Biochemist: The target is the UPF0102 protein SCL_0513 from Pseudomonadota: MRNPRDNLNRGREAEERACRHLQRQGLALTQRNYRSPFGEIDLVMQERNTLVFVEVRYRARPDFGSAAETVDTRKQARLRATAEHYRQNTPQASKKACRFDIVAITGDGEDGDFRWLRDVF

The starting design is an 86-residue minibinder: MEKNYEGLTEEDKKFIKKEFEKKVKQFKGYTPLFLEKVKEIIERIKNEKNGKQKEENKEELIRTINLYLLGLKFFMEEVEEYKKSQ

Predicted starting complex, target first:
């Protein structure tokens, strides 16, 4: 049985693993866990002159469903609002192109499976 | 996804109420910050003599207000959802 505290720790680990993975792909970290009154963004990164807002998804075990790789409409709207909040409150950010990516991680440890979905909405 | 509120335990109801109260507190804290931001932008508009920069400040004001209105829409949706759980 999992408790909320264990889920928080796994979420933090997943975010760090996703960050390292994306950094190896050439992205630069700008900020972690950016919060707004509308929601939060797990990772704010930059690829060249593009802001990349990253949602990290974690599953401890492989499942047969693939719904975890989608973001429902309400979550999308909250992510867009949070990204706009970031762009309004960060110097020069409003002039940059932006996109939303998902990093889905299955399994624990250094060898977990990573799926990087670019520009998902 | 629509939530199903049938069969809620008393523990579930307490959790839902606590989560809703956190959202209320969060939004209440945001409003004065929004008003301070609006006041600051208006001051910049009034004092700016460069026409291009002044227009950019006006556009910033509009975006700031629109973002607050969107936040209010999200909060109203949370209120309606909470009412369904009662």
């Amino acid at each position: 049985m999992r408790n909320p505290r264990d889920n928080l720790n796994r979420g933090r680990e997943a975010e760090e693993r996703a960050c390292r993975h994306l950094q190896r792909q050439g992205l630069a970290l700008t900020q972690r866990n950016y919060r707004s009154p509308f929601g939060e963004i797990d990772l704010v990164m930059q690829e060249r002159n593009t802001l990349v807002f990253v949602e990290v998804r974690y599953r401890a075990r492989p499942d047969f469903g693939s719904a975890a790789e989608t973001v429902d409409t309400r979550k999308q709207a909250r992510l867009r609002a949070t990204a706009e909040h970031y762009r309004q409150n960060t110097p020069q950010a409003s002039k940059k192109a932006c996109r939303f990516d998902i990093v889905a991680i299955t399994g624990d440890g250094e060898d977990g499976d990573f799926r990087w979905l670019r520009d998902v909405f | 996804m629509e939530k199903n509120y049938e069969g809620l335990t008393e523990e579930d109801k307490k959790f839902i109420k606590k989560e809703f109260e956190k959202k209320v507190k969060q939004f209440k804290g945001y409003t004065p910050l929004f008003l301070e931001k609006v006041k600051e932008i208006i001051e910049r508009i009034k004092n700016e003599k460069n026409g291009k920069q002044k227009e950019e400040n006006k556009e910033e004001l509009i975006r700031t207000i629109n973002l607050y209105l969107l936040g209010l829409k999200f909060f109203m949706e949370e209120v309606e959802e909470y009412k369904k759980s009662q």

Where is the site?

Structural biologist: It spans the target's loop residues P37 and F38 and its helical residues R74, A77, R78, A81, E84, H85, Q88 and N89. All structures and binding effects here are computed, not measured.

Biochemist: Round 1 makes M1S, K3P and Q26S in the binder. Any binding penalty?

Structural biologist: None; the prediction is a bonus, and this becomes the running best. The starting design has no reliable pose, but this one settles. S26, in helix 1, grazes the target's P37, while loop residues S1 and P3 make no lasting contact. No single substitution can take the credit.

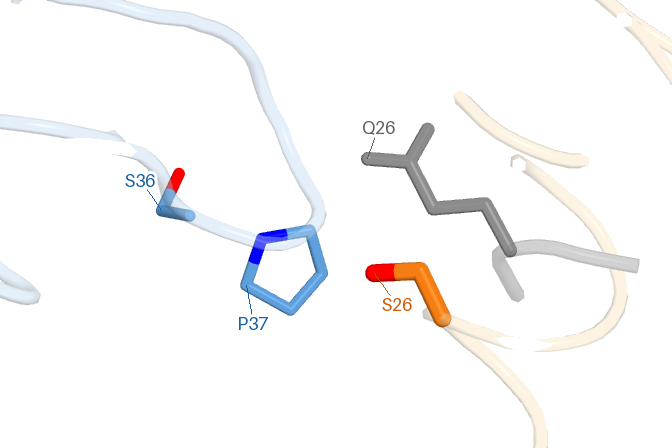
Q26S beside the target's S36 and P37, with the old side chain gray, the new one orange and target residues blue. In every panel, a dashed line is a polar contact in that particular model; the description keeps to bonds found in a majority of the models.

Biochemist: Does E77Q, in round 2, weaken or strengthen the grip?

Structural biologist: Neither; the predicted grip is essentially unchanged, so E77 stays. This helix 2 glutamate forms salt bridges with the target's R74 and R78, whereas glutamine holds no steady contact. Its charge appears dispensable.

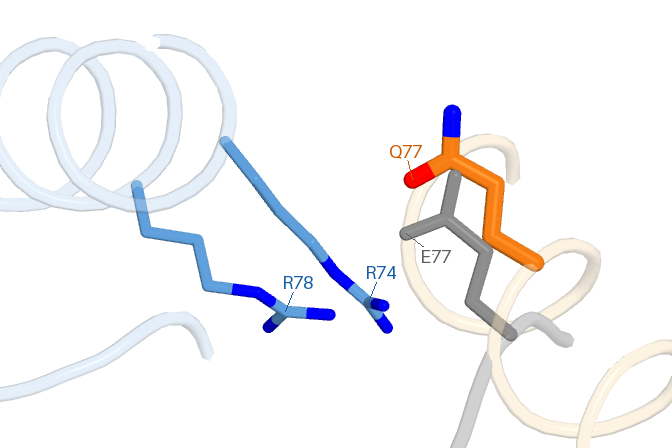
E77Q with the target's R74 and R78.

Biochemist: Would you expect E81D to help in round 3?

Structural biologist: Yes, it should help, and it joins the running best. The binder's E81, in helix 2, only brushes the target's R74, but aspartate forms a salt bridge with it. The shorter side chain probably places the same charge better.

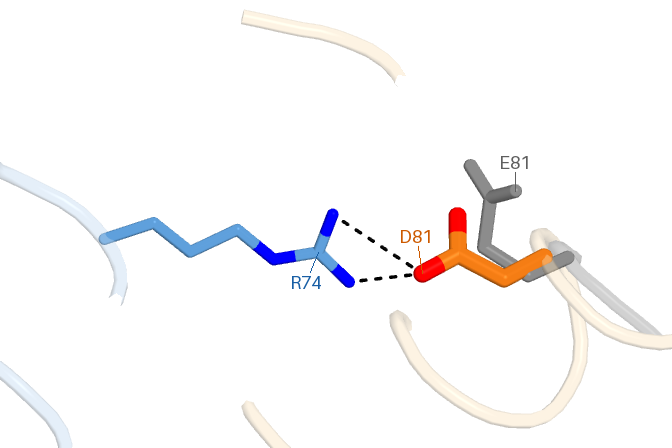
E81D with the target's R74.

Biochemist: What's the likely effect of S1N, L67G and F74E in round 4?

Structural biologist: Likely a large loss in binding, with no dependable pose. In the running best, S1 skims the target's R74. On helix 2, L67 packs against the target's F38, A81, E84 and H85, and F74 against its F38, A77, R78 and A81. Glycine removes a greasy side chain and glutamate puts charge in a largely nonpolar patch. Either could hurt, but the effects aren't separated.

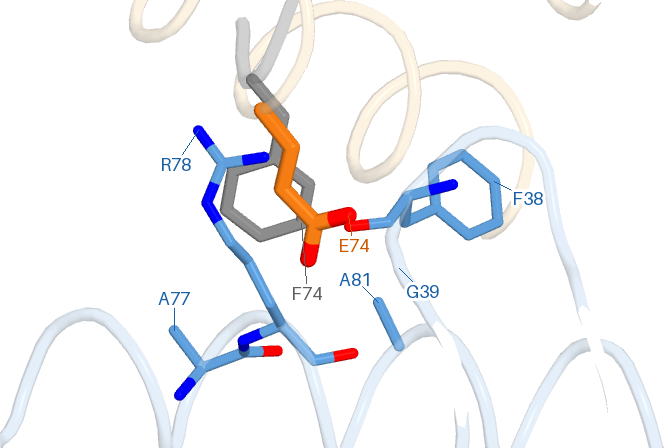
F74E laid onto the earlier design's pose, with the target's F38, A77, R78 and A81.

Biochemist: How would Y30R change engagement in round 5?

Structural biologist: It sharply weakens predicted engagement, and the pose becomes uncertain. Y30 reaches from helix 1 to lie against the target's P37 and F38. Aromatic rings suit proline and phenylalanine, and a flexible, charged arginine is probably a poor replacement.

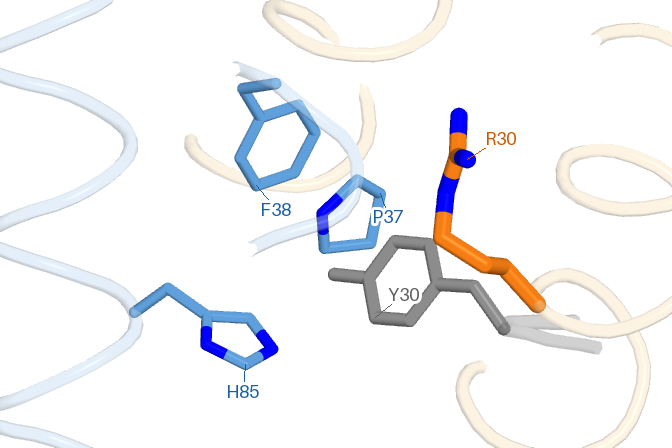
Y30R with the target's P37, F38 and H85.

Biochemist: Is E77L, in round 6, likely to gain or lose affinity?

Structural biologist: Likely to lose a great deal, along with any clear pose. Losing the salt bridges to the target's R74 and R78 can't be the whole explanation, since glutamine is tolerated. This spot beside the arginines may simply need a polar side chain.

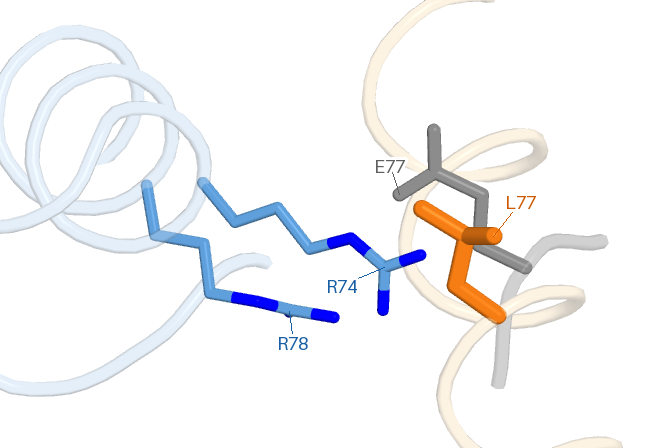
E77L with the target's R74 and R78.

Biochemist: Any binding penalty from L70F in round 7?

Structural biologist: Yes, a heavy predicted penalty. L70, in helix 2, lightly touches the target's A81, and with phenylalanine no convincing pose emerges. Such a light contact doesn't explain much, though a rigid ring may not fit between the helices.

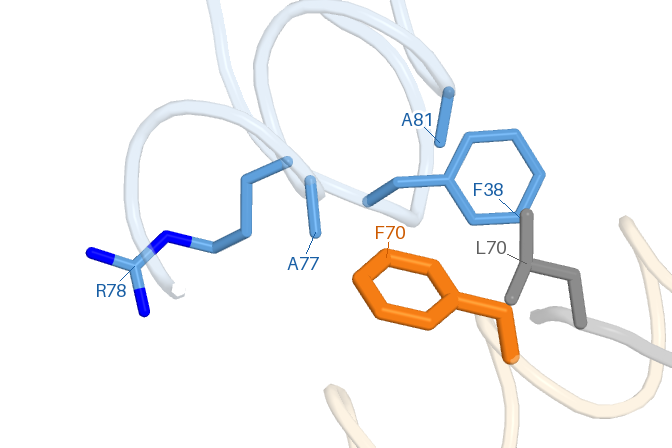
L70F with the target's F38, A77, R78 and A81.

Biochemist: Does F74Y weaken or strengthen the grip in round 8?

Structural biologist: It greatly weakens the modelled grip, leaving no reliable pose. F74 nestles among the target's F38, A77, R78 and A81, with a backbone hydrogen bond to R78. Tyrosine adds only a hydroxyl, so I infer that this pocket rejects extra length or polarity.

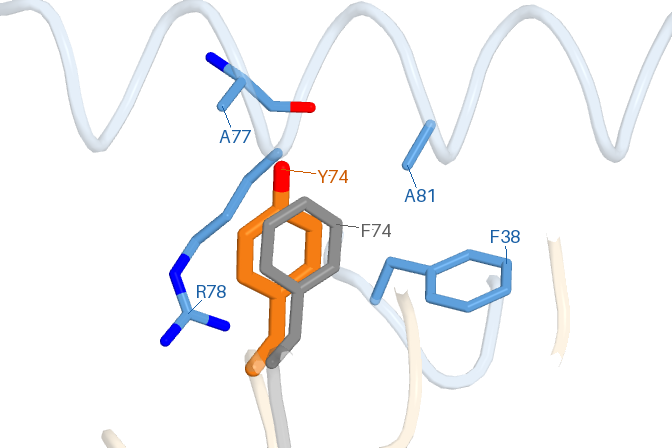
F74Y with the target's F38, A77, R78 and A81.

Biochemist: Round 9 combines S26M, Y30F and F74Q. Would you expect that to help?

Structural biologist: No, it should badly hinder engagement; the pose is unresolved. Methionine adds bulk where S26 grazes the target's P37, position 30 loses its hydroxyl, and glutamine replaces the ring packed at 74. Polarity at 74 is a plausible culprit, but it isn't isolated.

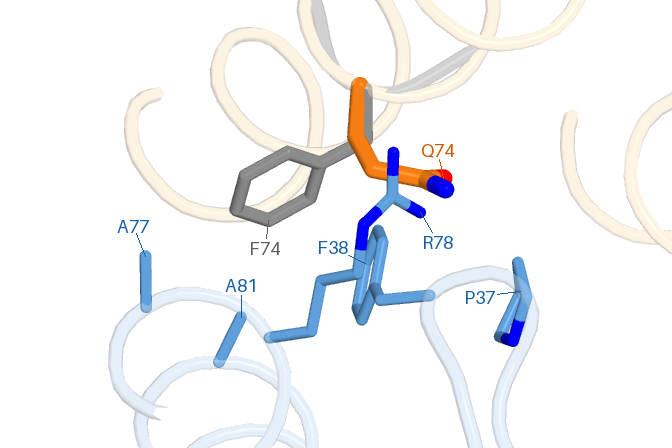
F74Q laid onto the earlier design's pose, with the target's F38, A77, R78 and A81.

Biochemist: What's the likely effect of Y30F, T64L and L67F in round 10?

Structural biologist: Likely a steep loss in binding, again without a settled pose. Besides trimming Y30, this enlarges two helix 2 residues: T64, which brushes the target's Q88, and the well-packed L67. Crowding is possible, though this round can't say where.

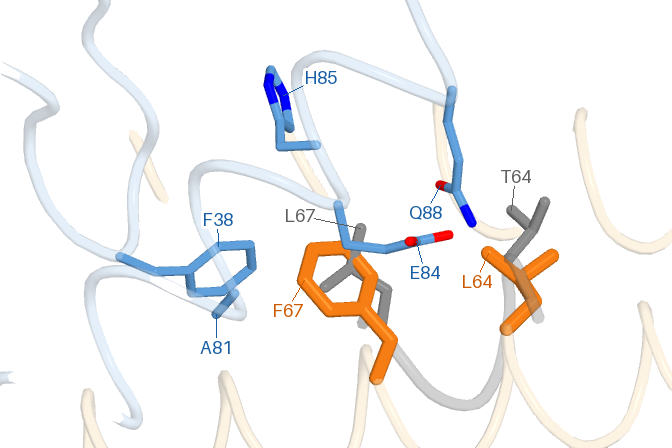
L67F and T64L with the target's F38, A81, E84, H85 and Q88.

Biochemist: How would L67F alone change engagement in round 11?

Structural biologist: It severely weakens computed engagement and is enough by itself to unsettle the pose. Leucine fits among the target's F38, A81, E84 and H85. Phenylalanine is also hydrophobic, so size and shape seem to matter here.

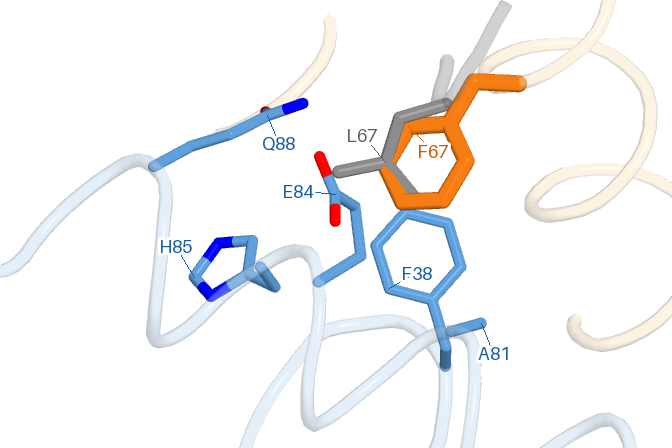
L67F with the target's F38, A81, E84, H85 and Q88.

Biochemist: Is K37L likely to gain or lose affinity in round 12?

Structural biologist: Likely to lose substantially, with no trustworthy pose. The binder's K37, in helix 1, hydrogen-bonds to the backbone of the target's Q88. Leucine's side chain cannot donate that bond, which may help anchor this edge of the interface.

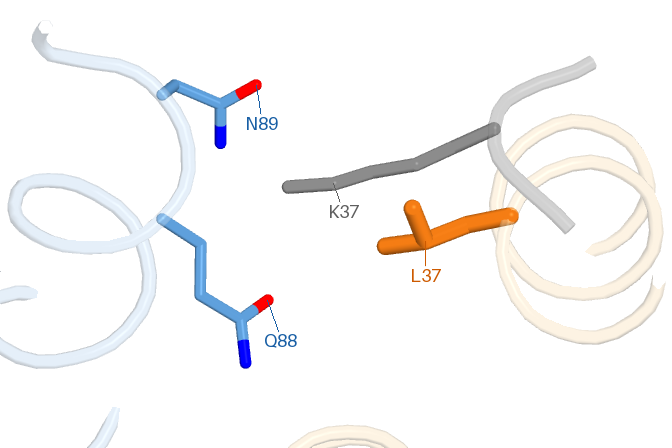
K37L with the target's Q88 and N89.

Biochemist: Any binding penalty from T64A in round 13?

Structural biologist: None; it's a predicted bonus, and A64 enters the running best. Both residues just brush the target's Q88, so the contacts don't explain the gain. Alanine favors helices more than threonine does and might steady helix 2.

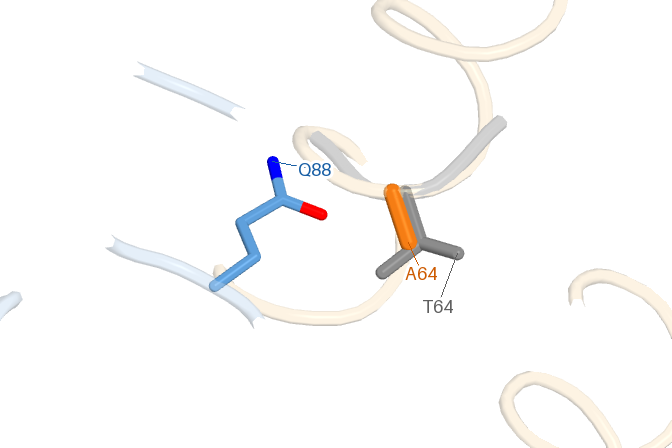
T64A with the target's Q88.

Biochemist: In round 14, does Y30F alone weaken or strengthen the grip?

Structural biologist: It weakens the predicted grip, so tyrosine stays. Phenylalanine still rests on the target's P37 and F38, suggesting that the ring supplies the packing. The hydroxyl seems to add something these contacts don't reveal.

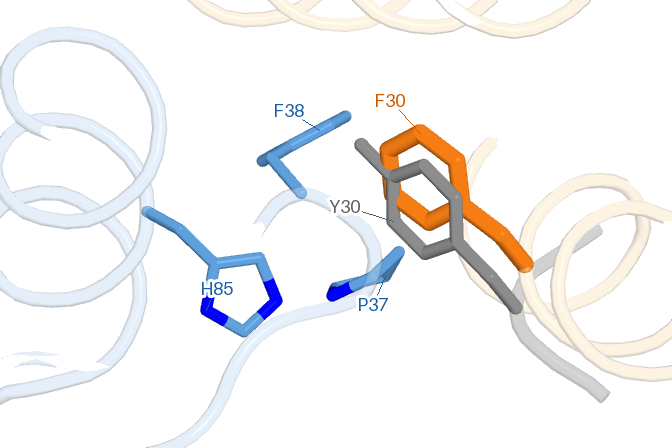
Y30F with the target's P37, F38 and H85.

Biochemist: Round 15 tries E77Q with D81 and A64 in place. Would you expect it to help?

Structural biologist: No, predicted engagement seems unaffected, and E77 is retained. The salt bridges to the target's R74 and R78 vanish, as does the backbone hydrogen bond from the binder's F74 to R78. Once again, a neutral polar residue appears sufficient.

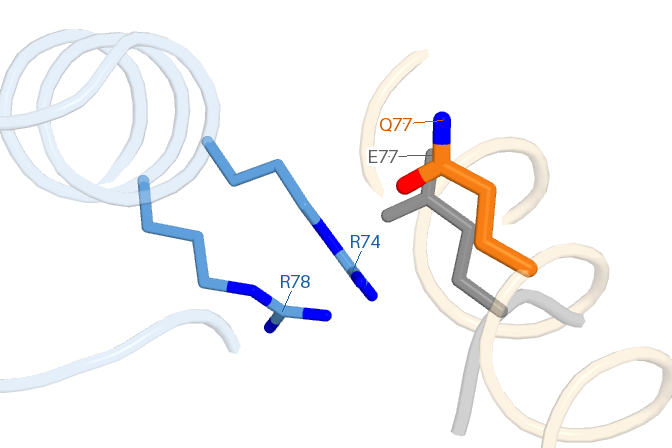
E77Q with the target's R74 and R78.

Biochemist: What's the likely effect of Y30K in round 16?

Structural biologist: Likely a major loss in binding, with no firm pose. Like arginine, lysine offers a flexible, positively charged chain where the target's P37 and F38 seem to prefer an aromatic face.

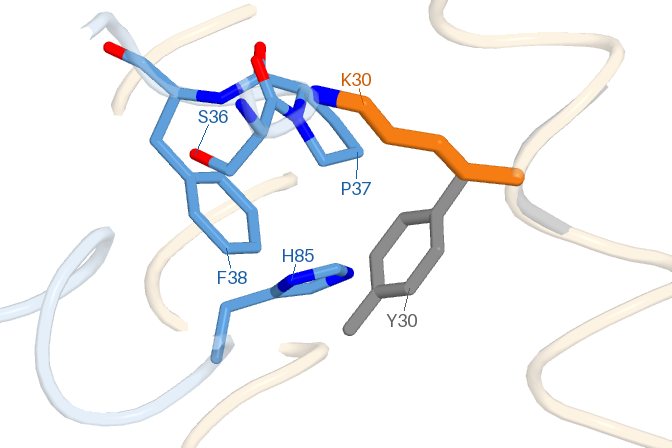
Y30K laid onto the earlier design's pose, with the target's S36, P37, F38 and H85.

Biochemist: How would G71T change engagement in round 17?

Structural biologist: It weakens modelled engagement, so glycine stays. G71, in helix 2, has only glancing contact with the target's F38, while threonine packs against it. More contact isn't necessarily better: glycine may leave room for that ring, and a branched side chain may crowd it.

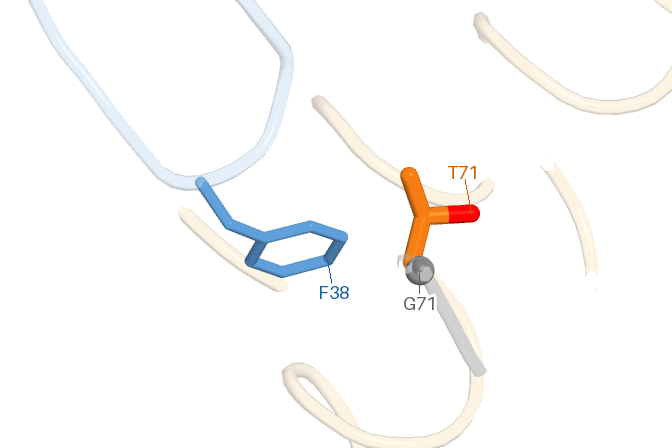
G71T with the target's F38.

Biochemist: Round 18 brings E10P, F74L and E78D. Is affinity likely to rise or fall?

Structural biologist: Likely neither; affinity probably holds, and the running best is unchanged. Position 10, in helix 1, has no lasting target contact either way. L74 keeps the packing on the target's A77 and R78 and the backbone hydrogen bond, but loses F38 and A81. The binder's D78 preserves a salt bridge to the target's R78, while E77 loses its own. A smaller hydrophobic residue at 74 is tolerated in this company, though opposing effects could be cancelling.

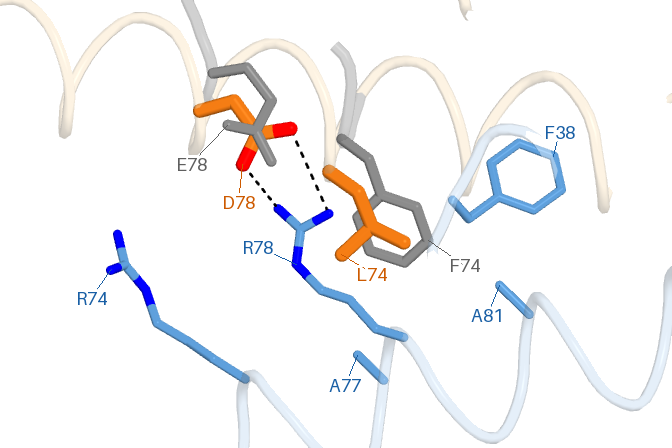
F74L and E78D with the target's F38, R74, A77, R78 and A81.

Biochemist: Any binding penalty from E78D alone in round 19?

Structural biologist: None; a bonus is predicted, and it becomes the running best. Glutamate and aspartate at this helix 2 position both pair with the target's R78, so the contacts don't explain the gain, though a shorter chain may give up less freedom on binding. The result suggests that E10P and F74L together offset this benefit in round 18.

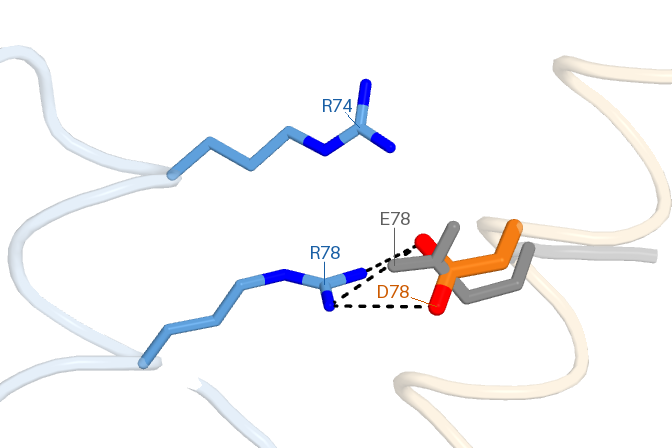
E78D with the target's R74 and R78.

Biochemist: Which design is best overall?

Structural biologist: The one carrying M1S, K3P, Q26S, T64A, E78D and E81D, which has a confident interface and is predicted to bind far better than the start: SEPNYEGLTEEDKKFIKKEFEKKVKSFKGYTPLFLEKVKEIIERIKNEKNGKQKEENKEELIRAINLYLLGLKFFMEDVEDYKKSQ

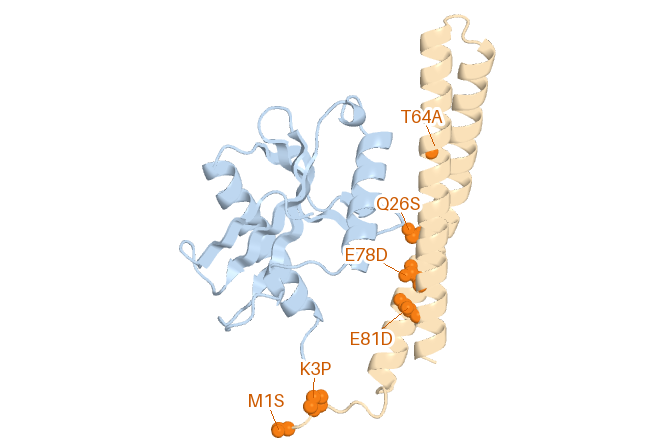
The final complex, with the target pale blue, the binder pale orange and side chains that differ from the start as orange spheres.

Biochemist: So what does this target want from a binder?

Structural biologist: The predictions favor a closely fitted hydrophobic center with polar edges. The binder's L67, L70 and F74 cover the target's surface around F38, A77 and A81, with G71 leaving space. Tyrosine is preferred at binder position 30, against the target's P37 and F38. At one edge, the binder's K37 and R63 make backbone hydrogen bonds with the target's Q88, and alanine suits binder position 64. At the other, aspartates at binder positions 78 and 81 pair with the target's R78 and R74 respectively, while binder position 77 accepts glutamate or glutamine.

On the binder, the predictions argue against phenylalanine at 67 or 70, threonine at 71, polar groups at 74, positive charge at 30, and leucine at 37 or 77.